# Editing an antibody Fv against a DUF559 domain-containing protein

The target is a DUF559 domain-containing protein from Pseudomonadota.

Target sequence: MSTHEKLLTADNPILRQRAKAMRQEMSEAEAKLWQHLRAGRLNGYKFRRQQPMGNYIVDFMCVTPKLIVEADGGQHAEQAGYDHARTAYLNSLSFTVLRFWDHEILQQTNDVLTEILRVLQELEKQAAQAD

Starting Fv, with heavy (HC) and light (LC) chains each numbered sequentially: VH: QVQLQQSDAELVKPGASVKISCKASGYDLTSRSMHWVKQKPEQGLEWIGYIFLLTGSTKYNEKFKGKATLTADKSSSTAYMQLNSLTSEDSAVYFCKMSPQDYWGQGTTLTVSS VL: DIVMTQSQKFMSTSLGNRVSVTCKASQNINNALAWFQQKPGQSPKTLIYSASSRFSGVPDRFTGSGSGTDFTLTINNVQSEDLAEYFCQQHYQYPYTFGGGTKLEIK

Folding the sequences together gives this model.
């Protein structure tokens, strides 16, 4: 079983059920961003939404390169300790995390997409050089 | 646990330049943007711009183009703001602020005296 | 640029009262408005974003309301620690802009 498969099959059935429900009830910002990320629409990069990873659910995940994109609307904001632990866990799996306010996604969409693409391309460049 | 530590207060002469730093600690913040805000006593707040720490991408308030230059060192999670051609109008407290979270630096007081 | 106006520069109240701080935008900004608190000698702190959403850790006696051009921060059951200056900020479009501030005094 690959490391990716182990991450995606974390033993938390309540978390998996919650992620499935969240995929049915996206916020306006999440929905707008997903419309630009789905089906490889951002330069062919493949994203999944509301994916369980360990004890967490991430908004958008690209596995190759490893990037997580989060839409932060305050109602998704956690206590500082939780946020630190979540980010540390995701980084320990070699994921880079990008965070944007819901307002940035809704009001400055092109700037957000440009930054996501720039990070994806930089991550691919770094991976090619490490080979 | 996240802290933004800004460089110490500066006293400089008109015409000089200054570089203010903002170091993020607590966890890796390179995936975030750093905003800069100017506050003059009794006059309120002005947004200067932002920089993404990972890529160096910037956005500026047009009022501050040519006055302020934003840079970042992603390996140390440190953002910098250089202010050029200083005048008394640049005397203020300057704050860095992480986005989307609500972490602020302690402020850096800049005094430009003739 | 979008001009944010806080017409009340000073407000005075007593402990336990309700106060309202107002903010007017020079154009429609939908709900893209934040409220900040700045206590003397301190950095600003976000209270409200998206007009009415409280930031994590902010007491529920702070509420935000309004949309379009007219916005209100309401502080219920005012406490002594609420002595501060309050700023609105639009985040609808660049450059982000702030209101002039409202200083709350407690007597």
């Amino acid at each position: 079983m690959s490391t990716h498969e182990k991450l995606l099959t974390a033993d938390n059935p309540i978390l998996r059920q919650r992620a499935k429900a969240m995929r049915q009830e996206m916020s306006e910002a999440e929905a707008k961003l997903w419309q630009h990320l789905r089906a490889g629409r951002l330069n062919g990069y493949k994203f999944r939404r509301q994916q369980p990873m360990g004890n967490y659910i991430v908004d958008f995940m690209c596995v190759t390169p490893k990037l997580i994109v989060e839409a932060d609307g305050g109602q998704h904001a956690e206590q500082a300790g939780y946020d630190h632990a979540r980010t540390a866990y995701l980084n320990s799996l070699s994921f880079t995390v990008l965070r944007f306010w819901d307002h940035e996604i809704l009001q400055q969409t092109n700037d957000v997409l440009t930054e996501i693409l720039r990070v994806l391309q930089e991550l691919e460049k770094q991976a090619a050089q490490a080979d | 646990q996240v802290q933004l530590q800004q460089s110490d207060a500066e006293l400089v002469k008109p015409g000089a330049s200054v570089k203010i730093s903002c170091k993020a600690s607590g966890y890796d913040l390179t995936s975030r943007s750093m905003h800069w805000v100017k506050q003059k006593p009794e006059q309120g707040l002005e947004w200067i711009g932002y920089i993404f720490l990972l890529t160096g991408s910037t956005k500026y308030n047009e009022k501050f183009k040519g006055k302020a230059t934003l840079t970042a060192d992603k390996s140390s999670s440190t953002a910098y703001m250089q202010l050029n051609s200083l005048t008394s109008e640049d005397s203020a407290v300057y704050f860095c602020k992480m986005s989307p979270q609500d972490y602020w630096g302690q402020g850096t007081t800049l005094t430009v005296s003739s | 640029d979008i001009v944010m106006t806080q017409s009340q520069k000073f407000m005075s109240t007593s402990l336990g009262n309700r106060v309202s701080v107002t903010c007017k935008a020079s154009q429609n900004i939908n709900n893209a408005l934040a409220w900040f608190q700045q206590k003397p000698g301190q950095s600003p702190k976000t209270l409200i974003y998206s007009a009415s959403s409280r930031f994590s850790g902010v007491p529920d006696r702070f509420t935000g309301s309004g949309s379009g051009t007219d916005f209100t921060l309401t502080i219920n059951n005012v406490q002594s620690e609420d002595l501060a200056e309050y700023f609105c900020q639009q985040h609808y479009q660049y450059p982000y802009t702030f209101g002039g501030g409202t200083k709350l005094e407690i007597k």

All structures and effects here are computed, so a prediction, not an experiment, decides each outcome.

## HC S31W and F52N

What happens when HC S31W and F52N are made together?

Computed binding goes down sharply, and the starting design remains the baseline. HC S31 forms a backbone-to-backbone hydrogen bond with target R99, while HC F52 rests against target F100 and E115. The candidate cannot be placed reliably, so its contacts are unknown. Added bulk at HC 31 or the lost ring at HC 52 could be responsible.

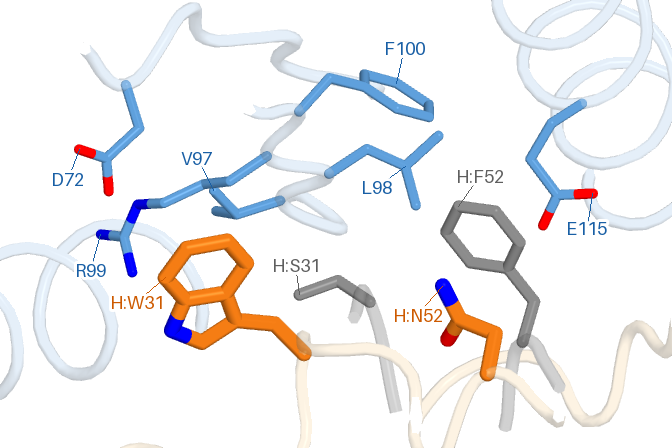
HC S31W and F52N, with old side chains in gray, new ones in orange, and target residues including R99, F100 and E115 in blue. Only one of the repeated predictions is pictured each time, with dashes for its possible hydrogen bonds; a bond that most other predictions lack is treated as absent in the text.

## HC L54F and T55S with LC F55L

How does the design fare with HC L54F, HC T55S and LC F55L?

It is a better predicted binder and becomes the baseline. Leucine at HC 54 touches target V119, whereas phenylalanine also reaches T96 and L123, plausibly covering this largely nonpolar patch more fully. HC S55 keeps threonine's hydrogen bond to target E115 but gives up its packing against E115 and R118.

LC L55 loses the ring's contact with target W101 and only grazes G74. Elsewhere, LC Y49 meets target H103, and new hydrogen bonds join HC Q101 to target D83 and the LC S56 backbone to target G74. No single edit can be credited.

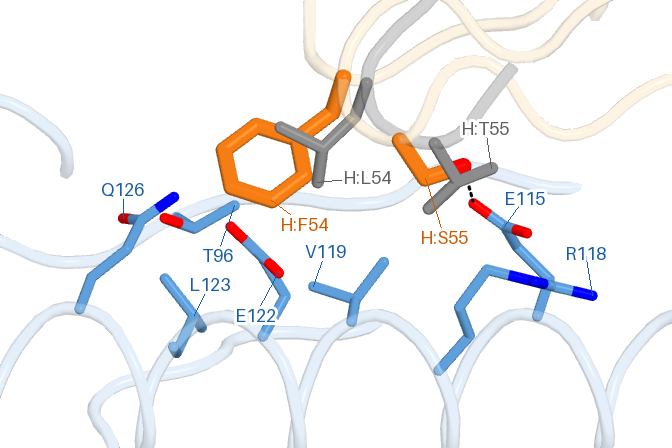
HC L54F and T55S beside target T96, E115, R118, V119 and L123.

## LC H91K

What does LC H91K do?

It is predicted to impair binding and is dropped. The histidine lies against target H103 and hydrogen-bonds to it, with a backbone hydrogen bond to target Q108 as well. Lysine retains only the packing, suggesting that a flexible chain cannot reproduce the ring's bonding geometry. The bonds from HC S99 to target E104 and LC S56 to target G74 also disappear.

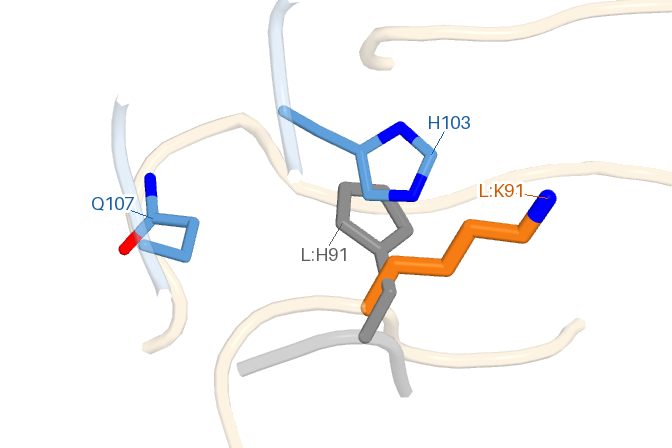
LC H91K with target H103 and Q107.

## HC G26T, S31A and F52L

Where do HC G26T, S31A and F52L take the design?

Predicted affinity is much lower, so the baseline stands. Before the edits, HC G26 just brushes target H84, HC S31 sits against target V97 and R99, and HC F52 meets target F100 and E115. No dependable pose emerges afterward. Losing the serine hydroxyl or the aromatic ring may matter, as may losing glycine's flexibility.

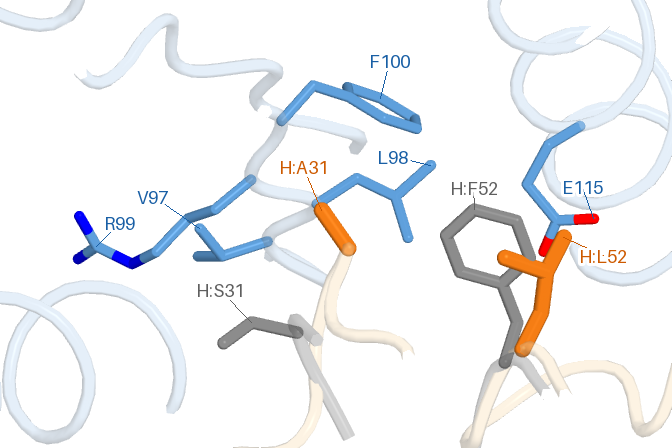
HC S31A and F52L laid onto the baseline pose, near target V97, R99, F100 and E115.

## HC S31H

What is the effect of HC S31H alone?

The predicted effect is strongly negative, and serine stays. Histidine still touches target V97 but loses both the packing and the backbone hydrogen bond with R99. The pose shifts, and HC Q101 loses its hydrogen bonds to target D72 and D83. The larger side chain probably keeps the loop from lying close to the target strand.

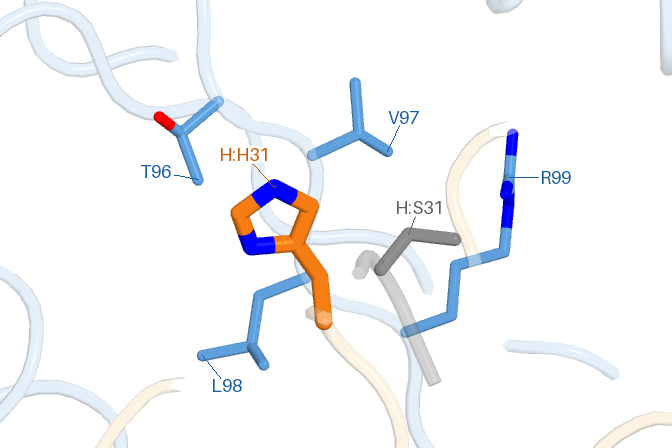
HC S31H alongside target T96, V97, L98 and R99.

## HC S55T with LC A32V

How do HC S55T and LC A32V compare with the baseline?

They make a poorer predicted binder, and neither is kept. The restored threonine holds the hydrogen bond to target E115 and adds contact with R118 and V119. LC V32 touches target H103 as well as Q107, which alanine already reaches. However, hydrogen bonds from HC S99, HC Q101 and LC S56 to target E104, D72 and G74, respectively, are lost. Extra local bulk may come at the expense of fit elsewhere.

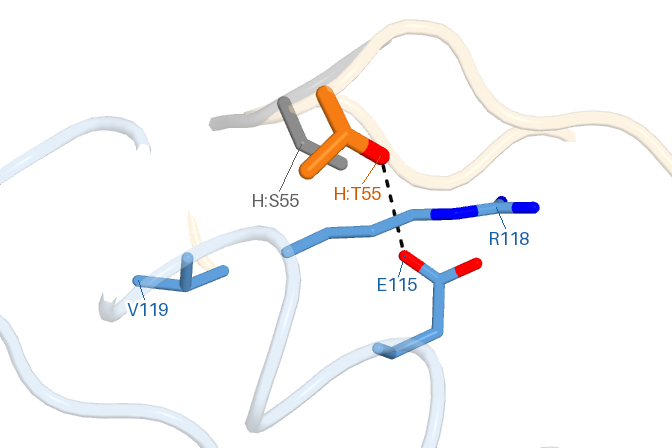
HC S55T with target E115, R118 and V119.

## HC Y27D with LC L55N

What follows from pairing HC Y27D with LC L55N?

Computed binding goes down, leaving the baseline unchanged. HC D27 still contacts target H84, though it has no broad aromatic face to offer. LC 55 stays marginal, skimming target A77 instead of G74. The clearer losses are indirect: HC S99 and Q101 no longer bond to target E104 and D72, and LC A32 leaves target Q107. The contacts do not show which edit causes this.

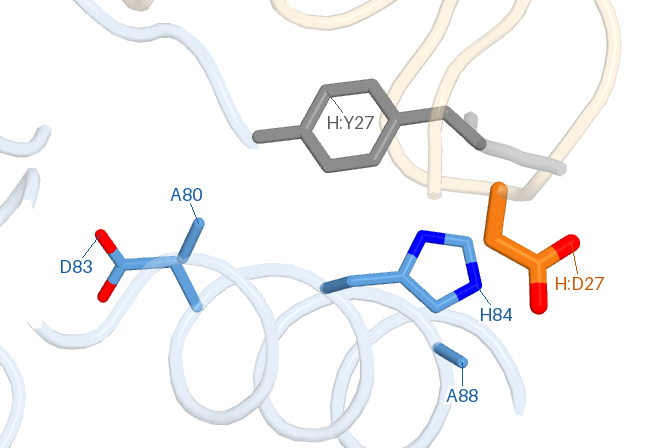
HC Y27D near target A80, D83, H84 and A88.

## HC F52I and P100Y

How does the interface respond to HC F52I and P100Y?

The pair is predicted to impair binding severely and is discarded. In the baseline, HC P100 nestles among target D72, R99, F100 and W101, and HC F52 also leans on target F100. The candidate's placement is too uncertain to read. Tyrosine may crowd proline's site or loosen the loop, while isoleucine removes an aromatic surface.

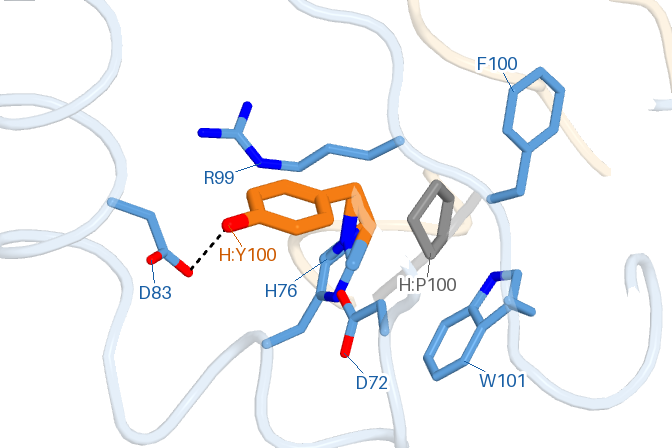
HC P100Y among target D72, R99, F100 and W101.

## HC S31W

What does HC S31W do without an accompanying edit?

Predicted affinity is far lower, and the baseline keeps serine. Tryptophan lies against target T96 and V97, but the packing and backbone bond with R99 are gone, as is the bond from HC Q101 to target D72. As with histidine, a large ring seems incompatible with close backbone pairing here.

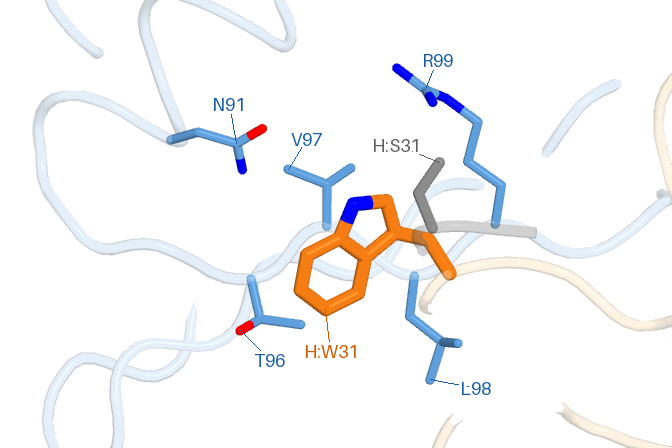
HC S31W beside target T96, V97, L98 and R99.

## HC Y27H and S57D with LC Y49K

What comes of combining HC Y27H, HC S57D and LC Y49K?

This candidate is a much poorer predicted binder and is set aside. In the baseline, HC Y27 touches target H84, HC S57 hydrogen-bonds to target E115 and R118, and LC Y49 bonds to target Q75 and the G73 backbone while resting against H103. With no trustworthy new pose, explanations are tentative: aspartate could repel target E115, and lysine lacks tyrosine's flat packing surface.

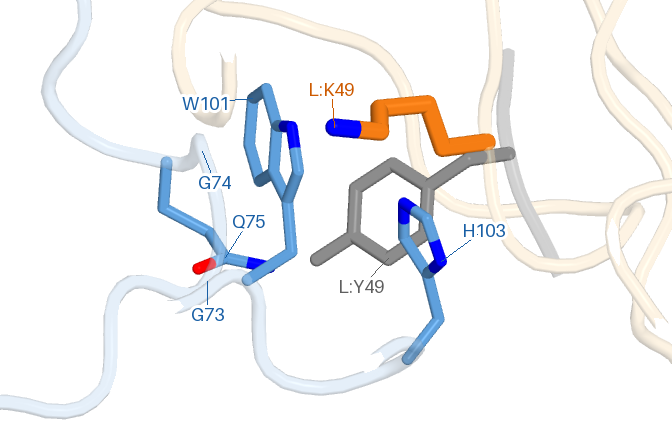
LC Y49K laid onto the baseline pose, with target G73, Q75, W101 and H103.

## HC F54W with LC S56Y

Which way do HC F54W and LC S56Y move the prediction?

Computed binding goes up, and both edits enter the baseline. HC W54 keeps phenylalanine's contacts with target T96, V119 and L123 and extends to E122. LC Y56 preserves the backbone bond to target G74 and the contact with Q75, though not serine's contact with H76. Broader coverage of the target helix by tryptophan is a plausible reason, but the edits are not tested separately.

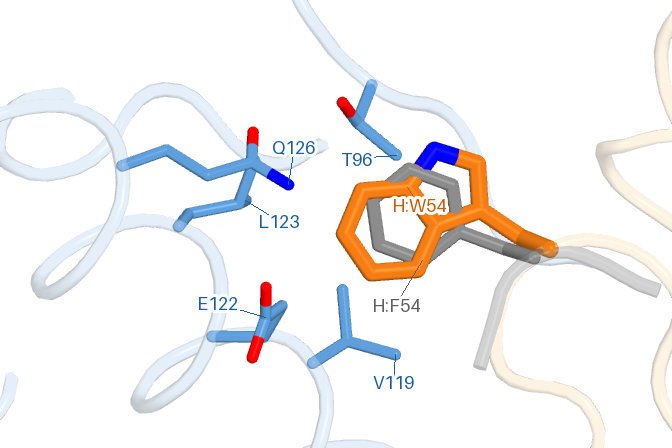
HC F54W with target T96, V119, E122 and L123.

## HC F52Y

Does the hydroxyl added by HC F52Y make a difference?

Yes, the edit is predicted to improve binding and is carried forward. Tyrosine rests against target F100 and E115 just as phenylalanine does, and HC S31 gains contact with target L98. No new hydrogen bond appears, so the contacts explain the gain only partly. A subtle adjustment in fit is possible.

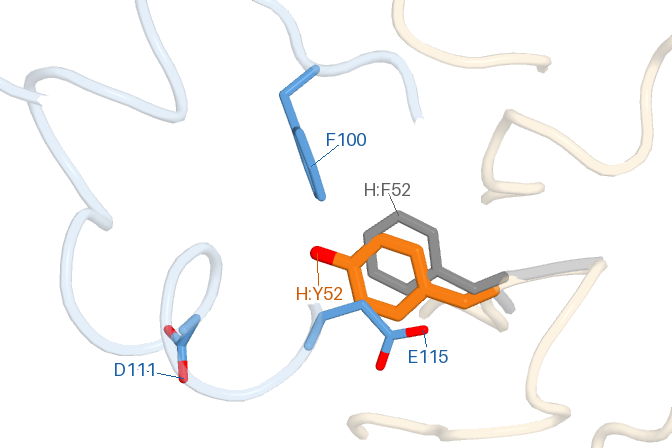
HC F52Y near target F100, D111 and E115.

## HC D102M with LC Y56G

What results from HC D102M together with LC Y56G?

The predicted effect is large and negative, so neither is adopted. HC M102 settles against target W101, which aspartate hardly reaches, and HC R32 gains a salt bridge to target D72. Yet LC G56 loses the backbone bond to target G74 and the packing against Q75 and E78, perhaps because glycine loosens the loop. HC S99 also loses its hydrogen bond to target W101, and HC S31 and P100 lose contact with target V97 and D72, respectively.

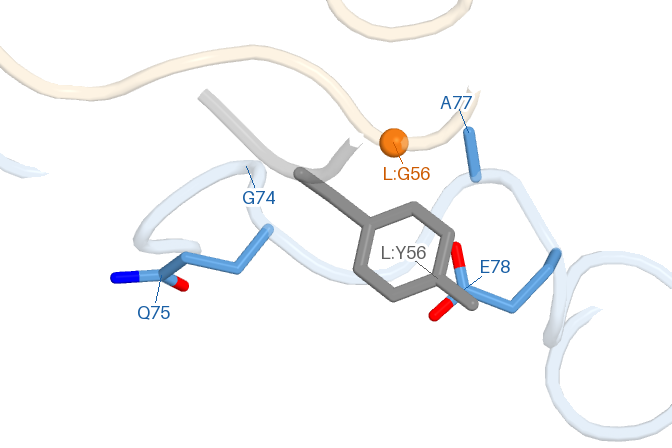
LC Y56G with target G74, Q75, A77 and E78.

## HC R32K and Y103I with LC Y96F

How do HC R32K, HC Y103I and LC Y96F perform together?

Computed binding goes down steeply, and the baseline holds. HC K32 remains near the like charge of target R99 but loses arginine's packing against it. HC I103 gives up tyrosine's faint contacts with target A77, E78 and A80. LC F96 touches target H103 and Q108 but, lacking a hydroxyl, no longer hydrogen-bonds to Q108. Any of these losses could contribute, even where the edit looks conservative.

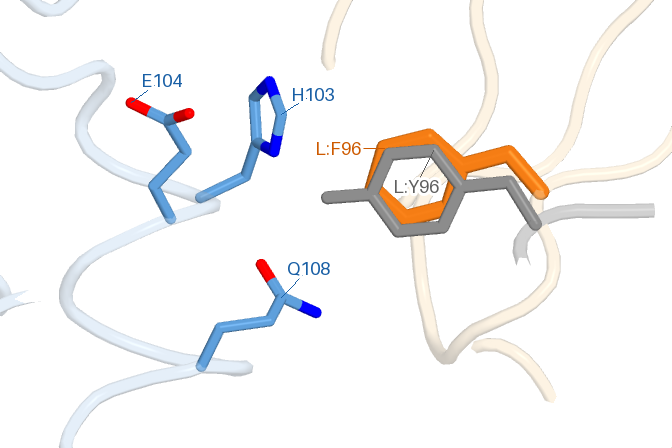
LC Y96F beside target H103, E104 and Q108.

## HC W54V with LC Y49Q and Y94Q

What happens with HC W54V, LC Y49Q and LC Y94Q?

Predicted affinity is much lower, and the edits are not kept. HC V54 reaches only target V119, abandoning T96, E122 and L123. LC Q49 trades a hydrogen bond to target Q75 and contact with H103 for contact with W101. LC Q94 merely grazes target Q108 and D111, where tyrosine sits against Q108. Lost aromatic surface is a likely cause, though each edit's share is unknown.

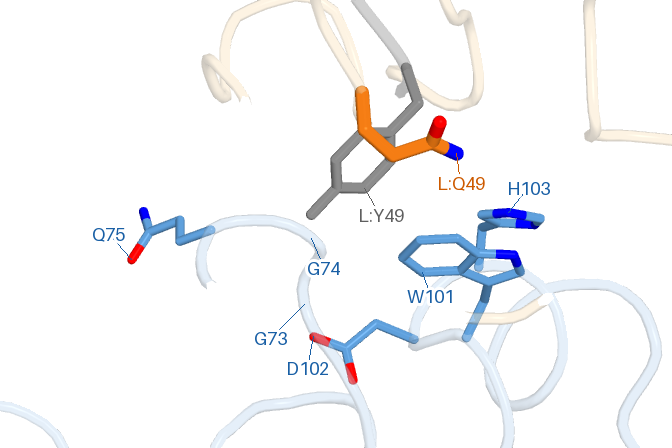
LC Y49Q near target Q75, W101 and H103.

## The resulting design

The best design is the baseline reached with HC F52Y, a far better predicted binder than the start. Relative to that start, it carries HC F52Y, L54W and T55S, plus LC F55L and S56Y.

Final sequence: VH: QVQLQQSDAELVKPGASVKISCKASGYDLTSRSMHWVKQKPEQGLEWIGYIYLWSGSTKYNEKFKGKATLTADKSSSTAYMQLNSLTSEDSAVYFCKMSPQDYWGQGTTLTVSS VL: DIVMTQSQKFMSTSLGNRVSVTCKASQNINNALAWFQQKPGQSPKTLIYSASSRLYGVPDRFTGSGSGTDFTLTINNVQSEDLAEYFCQQHYQYPYTFGGGTKLEIK

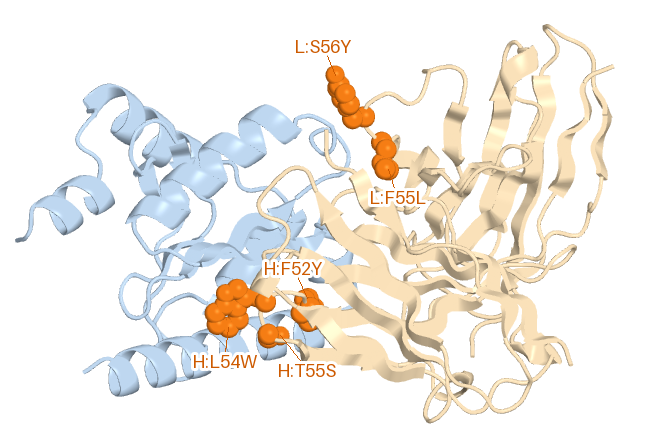
The whole final complex, with the target in pale blue, the binder in pale orange, and side chains that differ from the start as orange spheres.

## What does this target want from a binder?

Along the target strand from V97 to W101, the predictions favor compact residues: serine at HC 31, pairing its backbone with target R99, and probably HC S99 and P100. Against the target helix from E115 to L123, they favor aromatics, with tyrosine at HC 52 and a large ring at HC 54. Nearby, HC S55 and S57 offer hydroxyls to target E115, and HC K59 pairs with target D111.

Around target H103 and Q108, the predictions favor histidine at LC 91, accompanied by tyrosines at LC 49, 92, 94 and 96. LC Y56 holds a backbone bond to target G74.

Single edits give the firmest advice for predicted binding: prefer tyrosine to phenylalanine at HC 52, and avoid bulky rings at HC 31 and lysine at LC 91. Combined edits also caution against nonaromatic residues at HC 52, HC 54 or LC 49, aspartate at HC 57, tyrosine at HC 100 and glycine at LC 56. Added packing tends to be favored when the surrounding hydrogen bonds survive.